Side-chain swaps in a minibinder against a DUF1877 family protein

The target was a DUF1877 family protein from Pirellulaceae, possibly a single domain of it: MLGRGYYLALAREHAKRLFGMKEDAELAAFMDELKTAPEMKKSDRVLDIGSVWDPLHRIMTDGELDPSGGDFPESHIVLGGRQLHHGSDFSSILIRPDMVGFVSEALNGLKQIEVRAKFDALPASYTKPRGDKEFAELWLAVQKMRVFFDAAAENLEAVVFTVKYA

The starting design was a helical minibinder of 79 residues: MSRRKRRLLRKFRRLIEMIRRIPSELFDEDDFEAVFRFLDLMEKLEASDDDEELDEIEEKLDELYERFQERLRRFRRRR

Predicted starting complex, target first:
Amino acid sequence: MLGRGYYLALAREHAKRLFGMKEDAELAAFMDELKTAPEMKKSDRVLDIGSVWDPLHRIMTDGELDPSGGDFPESHIVLGGRQLHHGSDFSSILIRPDMVGFVSEALNGLKQIEVRAKFDALPASYTKPRGDKEFAELWLAVQKMRVFFDAAAENLEAVVFTVKYA
Amino acid sequence: MSRRKRRLLRKFRRLIEMIRRIPSELFDEDDFEAVFRFLDLMEKLEASDDDEELDEIEEKLDELYERFQERLRRFRRRR
């Protein structure tokens, strides 16, 4: 199950609105609105990490793509936050504003050699290539996420991870 | 920094730890608003050395602590 993953940093008005949404149709429409909003892009509140979210979640947790795997704060880097969606067409996952700083700290503490070792050791359930090129792309995404989460934490914002599945 | 400011920072740390124990799935809109108030108070505390302002911060922090302590107690009780 593949898809393009995005992080959205939410100012308070957007976070309050999002937290109250109950229906997947509203949620999906709001995710699309925010991903394409010029103001969001100009303020660096949208981060596209492509398919890297999949191996990254596995690396940070138990090697599997299980939202309940691992422990806070590493579990919350990708899938471990509050699931806002109900169906299986997409995921939209909220990291509470009081947790963003802890996730940022976890990202900043990652060591490249340890992340590489975990990437190389991913179990057979991870079927994608894991060569030098793939790791370089993953590590670049981690570096971009550090900048993104540092800014969100500084601004006292919530963060959403969202991905549409094929 | 001052002994009082250090004590308030310890109170903030305890509150952060308590808030984290409340499962995100149980967080309602009022909890979310209270978290923003908490974050605002933390920012003010970091910037402040004024005694009158620190008194106000401490009062609001104590209110938030009691609020989240009650939330946590209700979460821990079985039906």

On the target, the site combined a helix bearing Arg12, Ala15, Lys16 and Phe19 with a loop formed by Arg96, Pro97 and Asp98. Around them lay the target's Phe72, Arg82, Phe102 and Leu156, so exposed hydrophobic side chains were mixed with positive charges. The binder met this surface with its first two helices and the loop between them.

All structures and binding changes described here were computed, and none was measured at the bench. Each mutant was compared with the parent sequence, meaning the best design up to that point.

The first mutant was P23A+F32R. In the binder's loop, Pro23 only grazed the target's Arg96, while Phe32, in the second helix, rested against the target's Phe19 and Pro97. The pair was predicted to diminish binding sharply and was dropped. No reliable binding pose emerged. A charged arginine would be a poor match for those nonpolar rings, though losing the proline may also have loosened the loop.

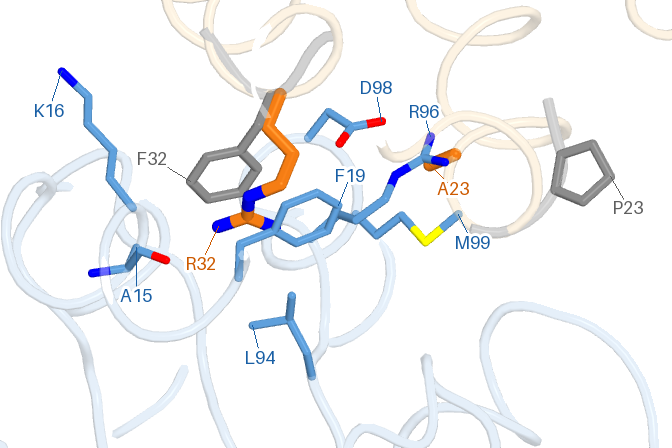
F32R+P23A near target residues including Phe19, Leu94 and Arg96, with old side chains in gray, new ones in orange and the target's residues in blue. Here and below, any dashes link polar atoms that lie close in one sampled model; the text follows the consensus of the predictions, so the two can differ.

L39A+D40E changed neighbors in the second helix. Leu39 had lain against the target's Pro97 and Leu156, and Asp40 had formed a salt bridge with its Arg12. This mutant underperformed badly in silico. Glu40 kept the bridge, but Ala39 no longer reached Pro97. Although some contacts appeared elsewhere, the binder's first helix lost touch with the target's Phe72 and Phe102. Either the smaller alanine or the longer acid may have shifted the whole binder.

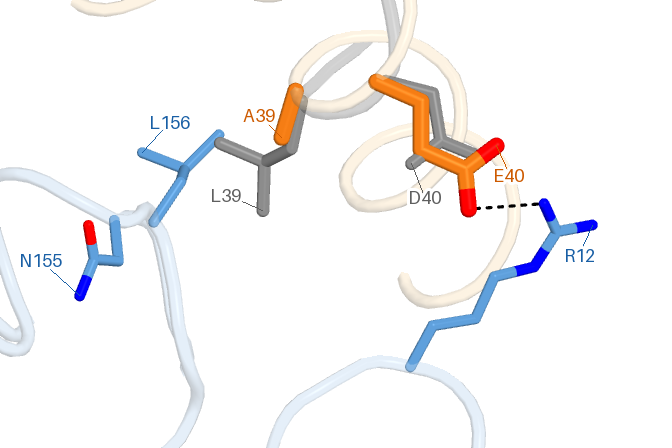
L39A+D40E with the target's Arg12, Asn155 and Leu156.

R20K+F27V+L39F+E43L ranged more widely. Arg20, in the first helix, had touched the target's Phe72. Phe27, in the loop, had leaned on the target's Arg96 and hydrogen-bonded through its backbone to Arg82, while Leu39 and Glu43 both met the target's Leu156. Predicted binding fell steeply, and the binder could not be placed with confidence. Valine may have been too short at 27, or phenylalanine too bulky at 39, but the swaps could not be judged separately.

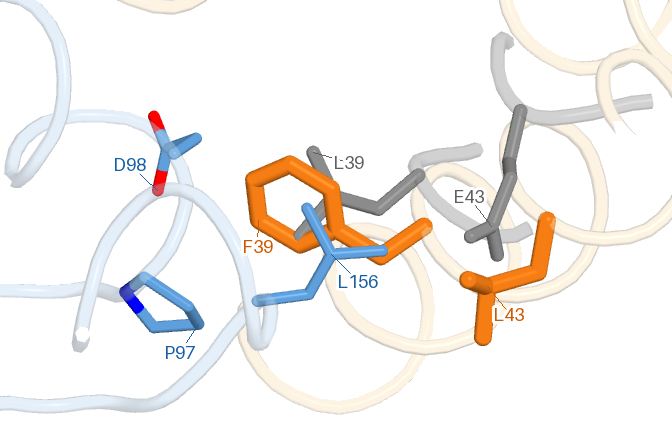
L39F and E43L beside the target's Pro97, Asp98 and Leu156.

In R20V+S24N, the arginine beside the target's Phe72 was swapped along with Ser24, a loop residue that touched the target's Arg82 and made a backbone hydrogen bond to it. This combination was predicted to boost binding greatly and became the parent sequence. Val20 nestled among the target's Phe72, Asp98, Met99 and Phe102. Asn24 kept the Arg82 contacts, touched the target's Gly81 and added hydrogen bonds to its His76, Arg96 and Gly80 backbone. A compact nonpolar residue probably suited the largely hydrophobic patch, and an amide, which both donates and accepts hydrogen bonds, suited the polar one. The share due to each was unknown.

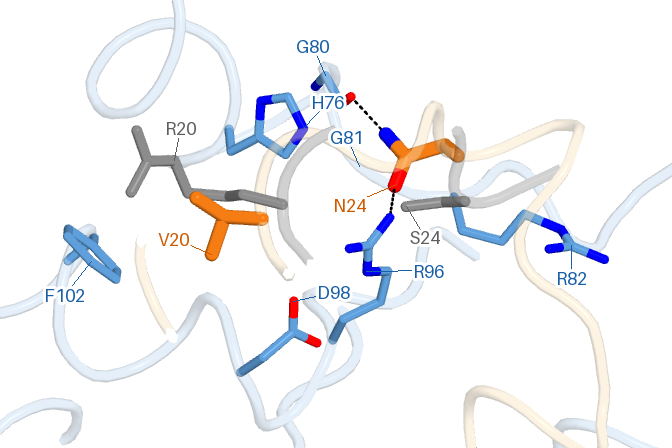
S24N+R20V among the target's His76, Gly80, Arg82, Arg96, Asp98 and Phe102.

F27L+F36S replaced aromatic residues in the loop and second helix. Phe27 now lay against the target's Phe19 and Arg96, and Phe36 against its Arg12 and Pro97. The mutant fell far behind the parent sequence in silico and yielded no dependable pose. Serine would leave much of the space at 36 empty, and a branched leucine may have fitted poorly at 27.

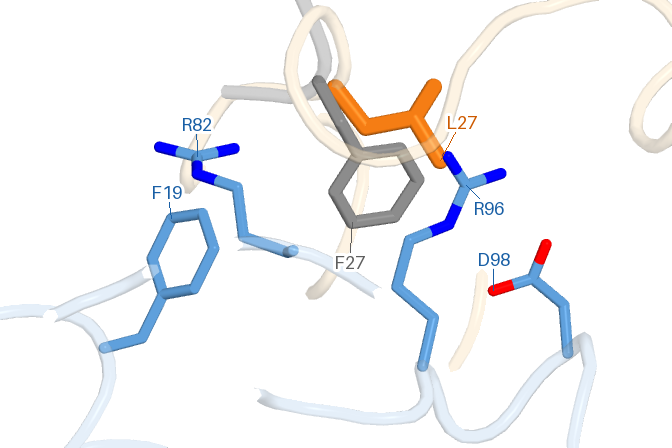
F27L with the target's Phe19, Arg82, Arg96 and Asp98.

Next came N24D+E29M. Asn24 held the hydrogen bonds just described, and Glu29, early in the second helix, touched the target's Phe19. Predicted binding was essentially unchanged, so the parent sequence stayed. Asp24 lost the bonds to the target's His76 and Gly80 but formed a salt bridge with Arg96 and another hydrogen bond to Arg82, while Met29 still touched Phe19. One set of polar contacts may simply have paid for the other.

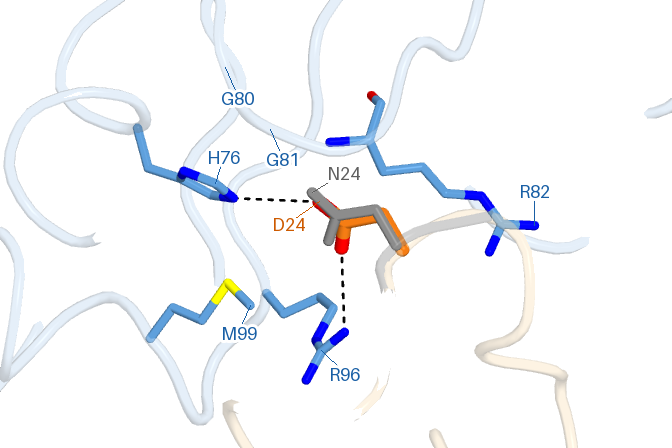
N24D near the target's His76, Gly80, Arg82 and Arg96.

F27M+E29M+F36L+E46R revisited Phe27 and Glu29, both against the target's Phe19, and Phe36, against its Arg12 and Pro97. Glu46, farther along the second helix, had no lasting contact with the target. This mutant clearly outperformed the parent sequence in silico and replaced it, carrying all four swaps forward.

Both methionines preserved the earlier contacts, and Leu36 lay along the target's Arg12 and Lys16. Arg46 reached the target's Leu156 and hydrogen-bonded to the backbone of Glu154. The binder's Leu39 and Glu43 turned from Leu156 to Arg12, with Glu43 forming a salt bridge. The added reach at 46 was a plausible contributor, although no swap was isolated. Flexible methionine may have fitted at 27 where branched valine and leucine did not, and leucine at 36 retained nonpolar bulk that serine lacked.

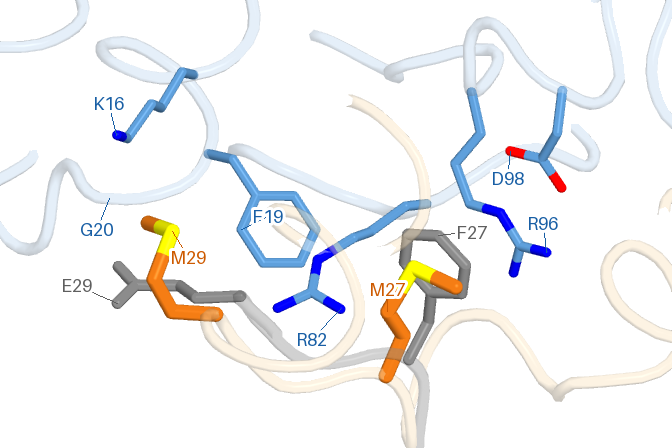
F27M and E29M near the target's Lys16, Phe19, Arg82 and Arg96.

R14A+L39M paired Arg14, a first-helix residue with no stable target contact, with Leu39, now against the target's Arg12 and Pro97. The mutant matched the parent sequence in silico and was not adopted. Ala14 stayed clear of the target, while Met39 additionally reached its Asp98 and Leu156. Touching more residues did not in itself improve the prediction.

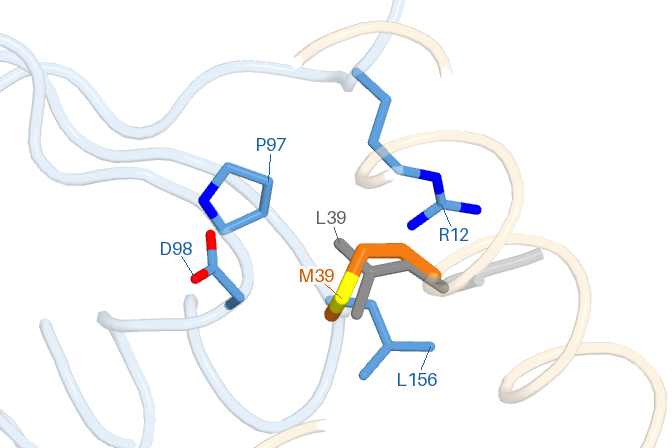
L39M with the target's Arg12, Pro97, Asp98 and Leu156.

E17K+I19M+E33L+L39M combined the same swap of Leu39 with changes in both helices. Glu17 had touched the target's Phe102, and Ile19 had touched its Asp98 and made a backbone hydrogen bond to Arg96. Glu33 had formed a salt bridge with the target's Lys16. There was little difference in predicted binding, and the parent sequence was retained. Lys17 and Met19 kept the old contacts, and Met39 again extended its reach. Leu33 still lay against Lys16 without the charge pair, suggesting that this bridge was dispensable, unless another swap compensated.

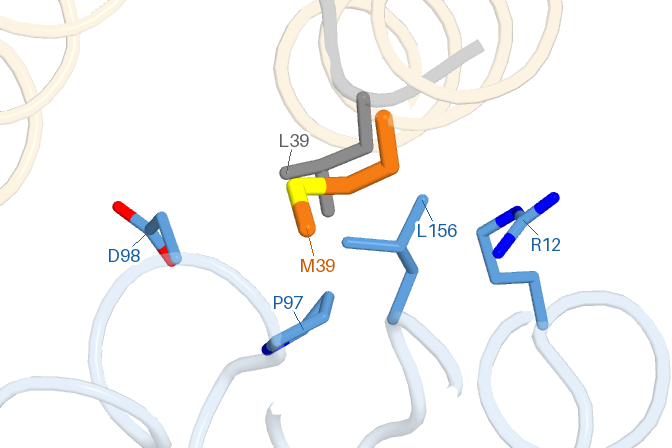
L39M, one of this mutant's swaps, beside the target's Arg12, Pro97, Asp98 and Leu156.

I19L+D40Y altered Ile19, next to the target's Arg96 and Asp98, and Asp40, the salt-bridge partner of its Arg12. A large loss of binding was predicted, with no trustworthy pose. Tyrosine removed the negative charge and added a bulky ring, making it the likelier cause given that position 19 had accepted methionine. An effect of leucine could not be excluded.

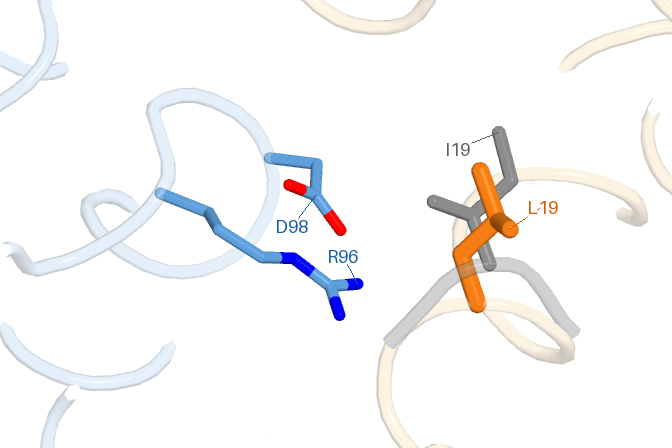
I19L next to the target's Arg96 and Asp98.

I19M+L39M changed only Ile19 and Leu39, which sat against the target's Asp98 and Pro97, respectively. In silico, the result was level with the parent sequence, which again stayed. Met19 kept the hydrogen bond to the target's Arg96, as expected for a bond made by the main chain, and Met39 once more added Asp98 and Leu156. Methionine appeared to be tolerated at both positions without offering an advantage.

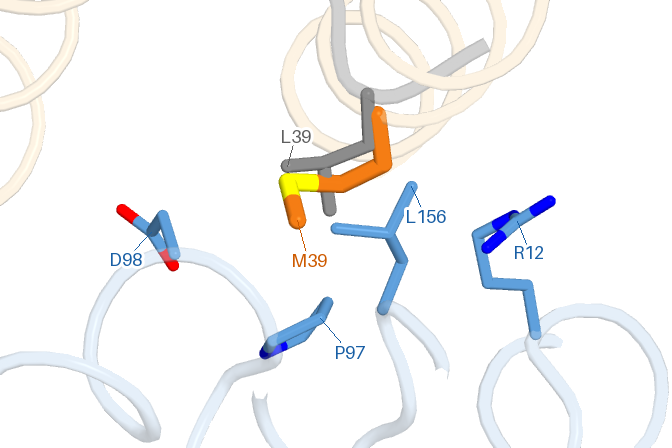
L39M amid the target's Arg12, Pro97, Asp98 and Leu156.

I22M+F32Y+E33R+L39I included Ile22, a loop residue whose backbone bonded to the target's Arg96, and Phe32, by now surrounded by the target's Ala15, Lys16, Phe19, Leu94 and Pro97. Glu33 had been paired with the target's Lys16, and Leu39 had touched its Arg12 and Pro97. These swaps were predicted to diminish binding severely, and no convincing pose was found. A tyrosine hydroxyl could have crowded the mostly nonpolar pocket, and Arg33 could have repelled Lys16, but the other swaps remained suspects too.

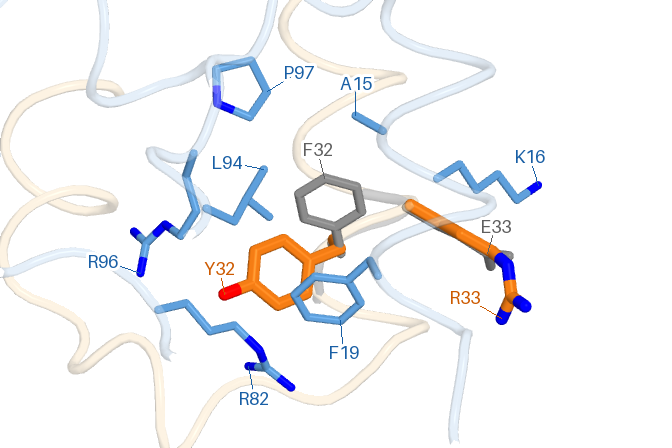
F32Y and E33R near the target's Lys16, Phe19, Leu94 and Pro97.

F32L+L39I made conservative changes to Phe32, in that pocket, and Leu39, beside the target's Arg12 and Pro97. The mutant underperformed by a wide margin in silico. Leu32 kept the target's Phe19 and Leu94 and gained Arg96, but lost Ala15, Lys16 and Pro97. Ile39 kept its contacts and added Leu156, while the binder's Ile16 came away from the target's Asp98 and Phe102. Leucine probably filled the pocket less well than a flat ring, although isoleucine, which branches close to the backbone, may also have disturbed the helix.

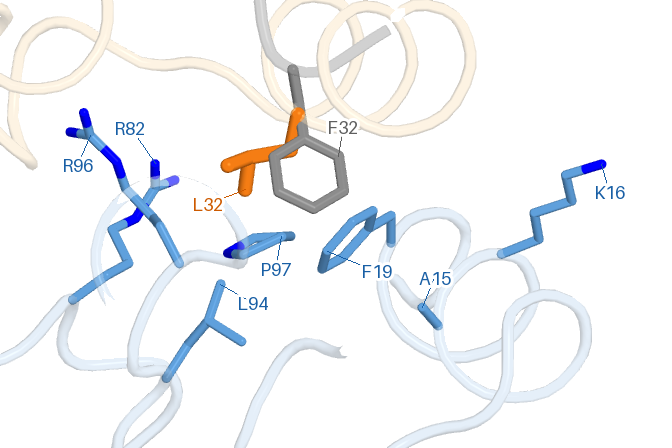
F32L among the target's Ala15, Lys16, Phe19, Leu94 and Pro97.

R3P+Y65R changed Arg3, near the binder's amino terminus, and Tyr65, in its third helix. Neither had held a contact with the target. Predicted binding hardly moved, and the swaps were not kept. The new residues also stayed off the interface, which probably explained the lack of effect.

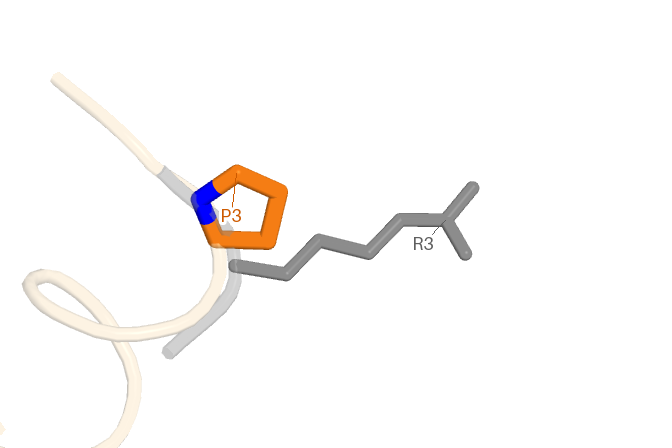
R3P, with no target residue near enough to be drawn.

L9I+M18I swapped Leu9 and Met18, first-helix residues without persistent target contacts. This mutant performed on a par with the parent sequence in silico and did not replace it. Neither isoleucine engaged the target, and the helix apparently accommodated both.

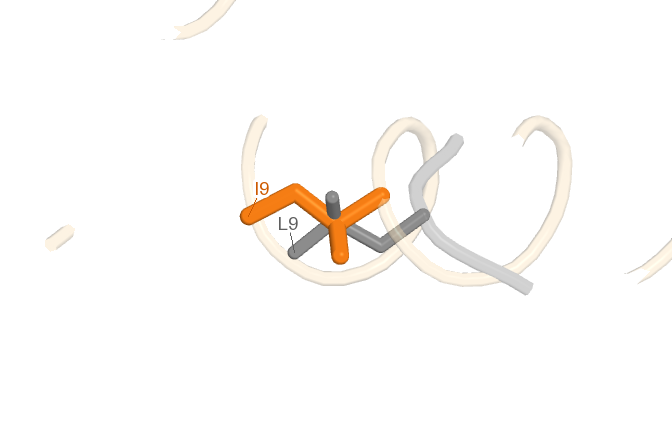
L9I, with no target residue within drawing distance.

The best design overall carried R20V+S24N+F27M+E29M+F36L+E46R. It had a confidently modelled interface and was predicted to bind much better than the starting design.

Its sequence was: MSRRKRRLLRKFRRLIEMIVRIPNELMDMDDFEAVLRFLDLMEKLRASDDDEELDEIEEKLDELYERFQERLRRFRRRR

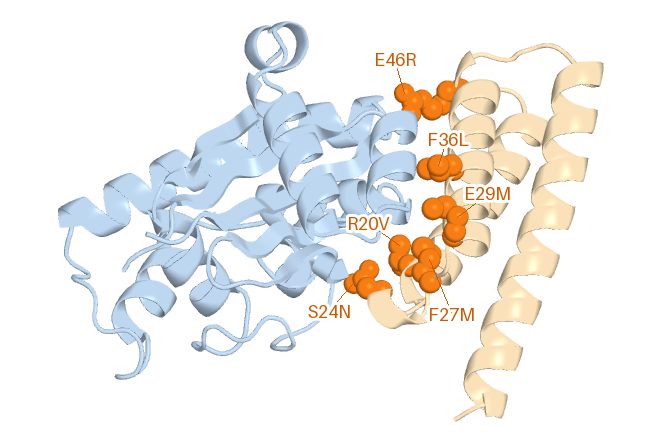
The final complex, with the target in pale blue, the binder in pale orange and side chains that differ from the start as orange spheres.

For this target, the predictions favored a nonpolar center with polar contacts around it. At the center, they favored the binder's Phe32 against the target's Phe19, Leu94 and Pro97, supported by methionine or phenylalanine at 27, a sizable hydrophobic residue at 36, and leucine or methionine at 39. In the first helix, they favored compact Val20 beside the target's Phe72, Met99 and Phe102. The favored polar contacts were backbone hydrogen bonds from binder positions 19, 22, 24 and 27 to the target's Arg96 and Arg82, asparagine or aspartate at 24, Asp40 and Glu43 facing the target's Arg12, and Arg46 reaching the backbone of its Glu154.

The predictions argued against replacing the binder's Phe32 or Asp40, and against valine or leucine at 27, serine at 36, and alanine, isoleucine or phenylalanine at 39. Each of these was tested only alongside other swaps, so the individual warnings remained inferences. Swaps away from the interface brought no predicted gain.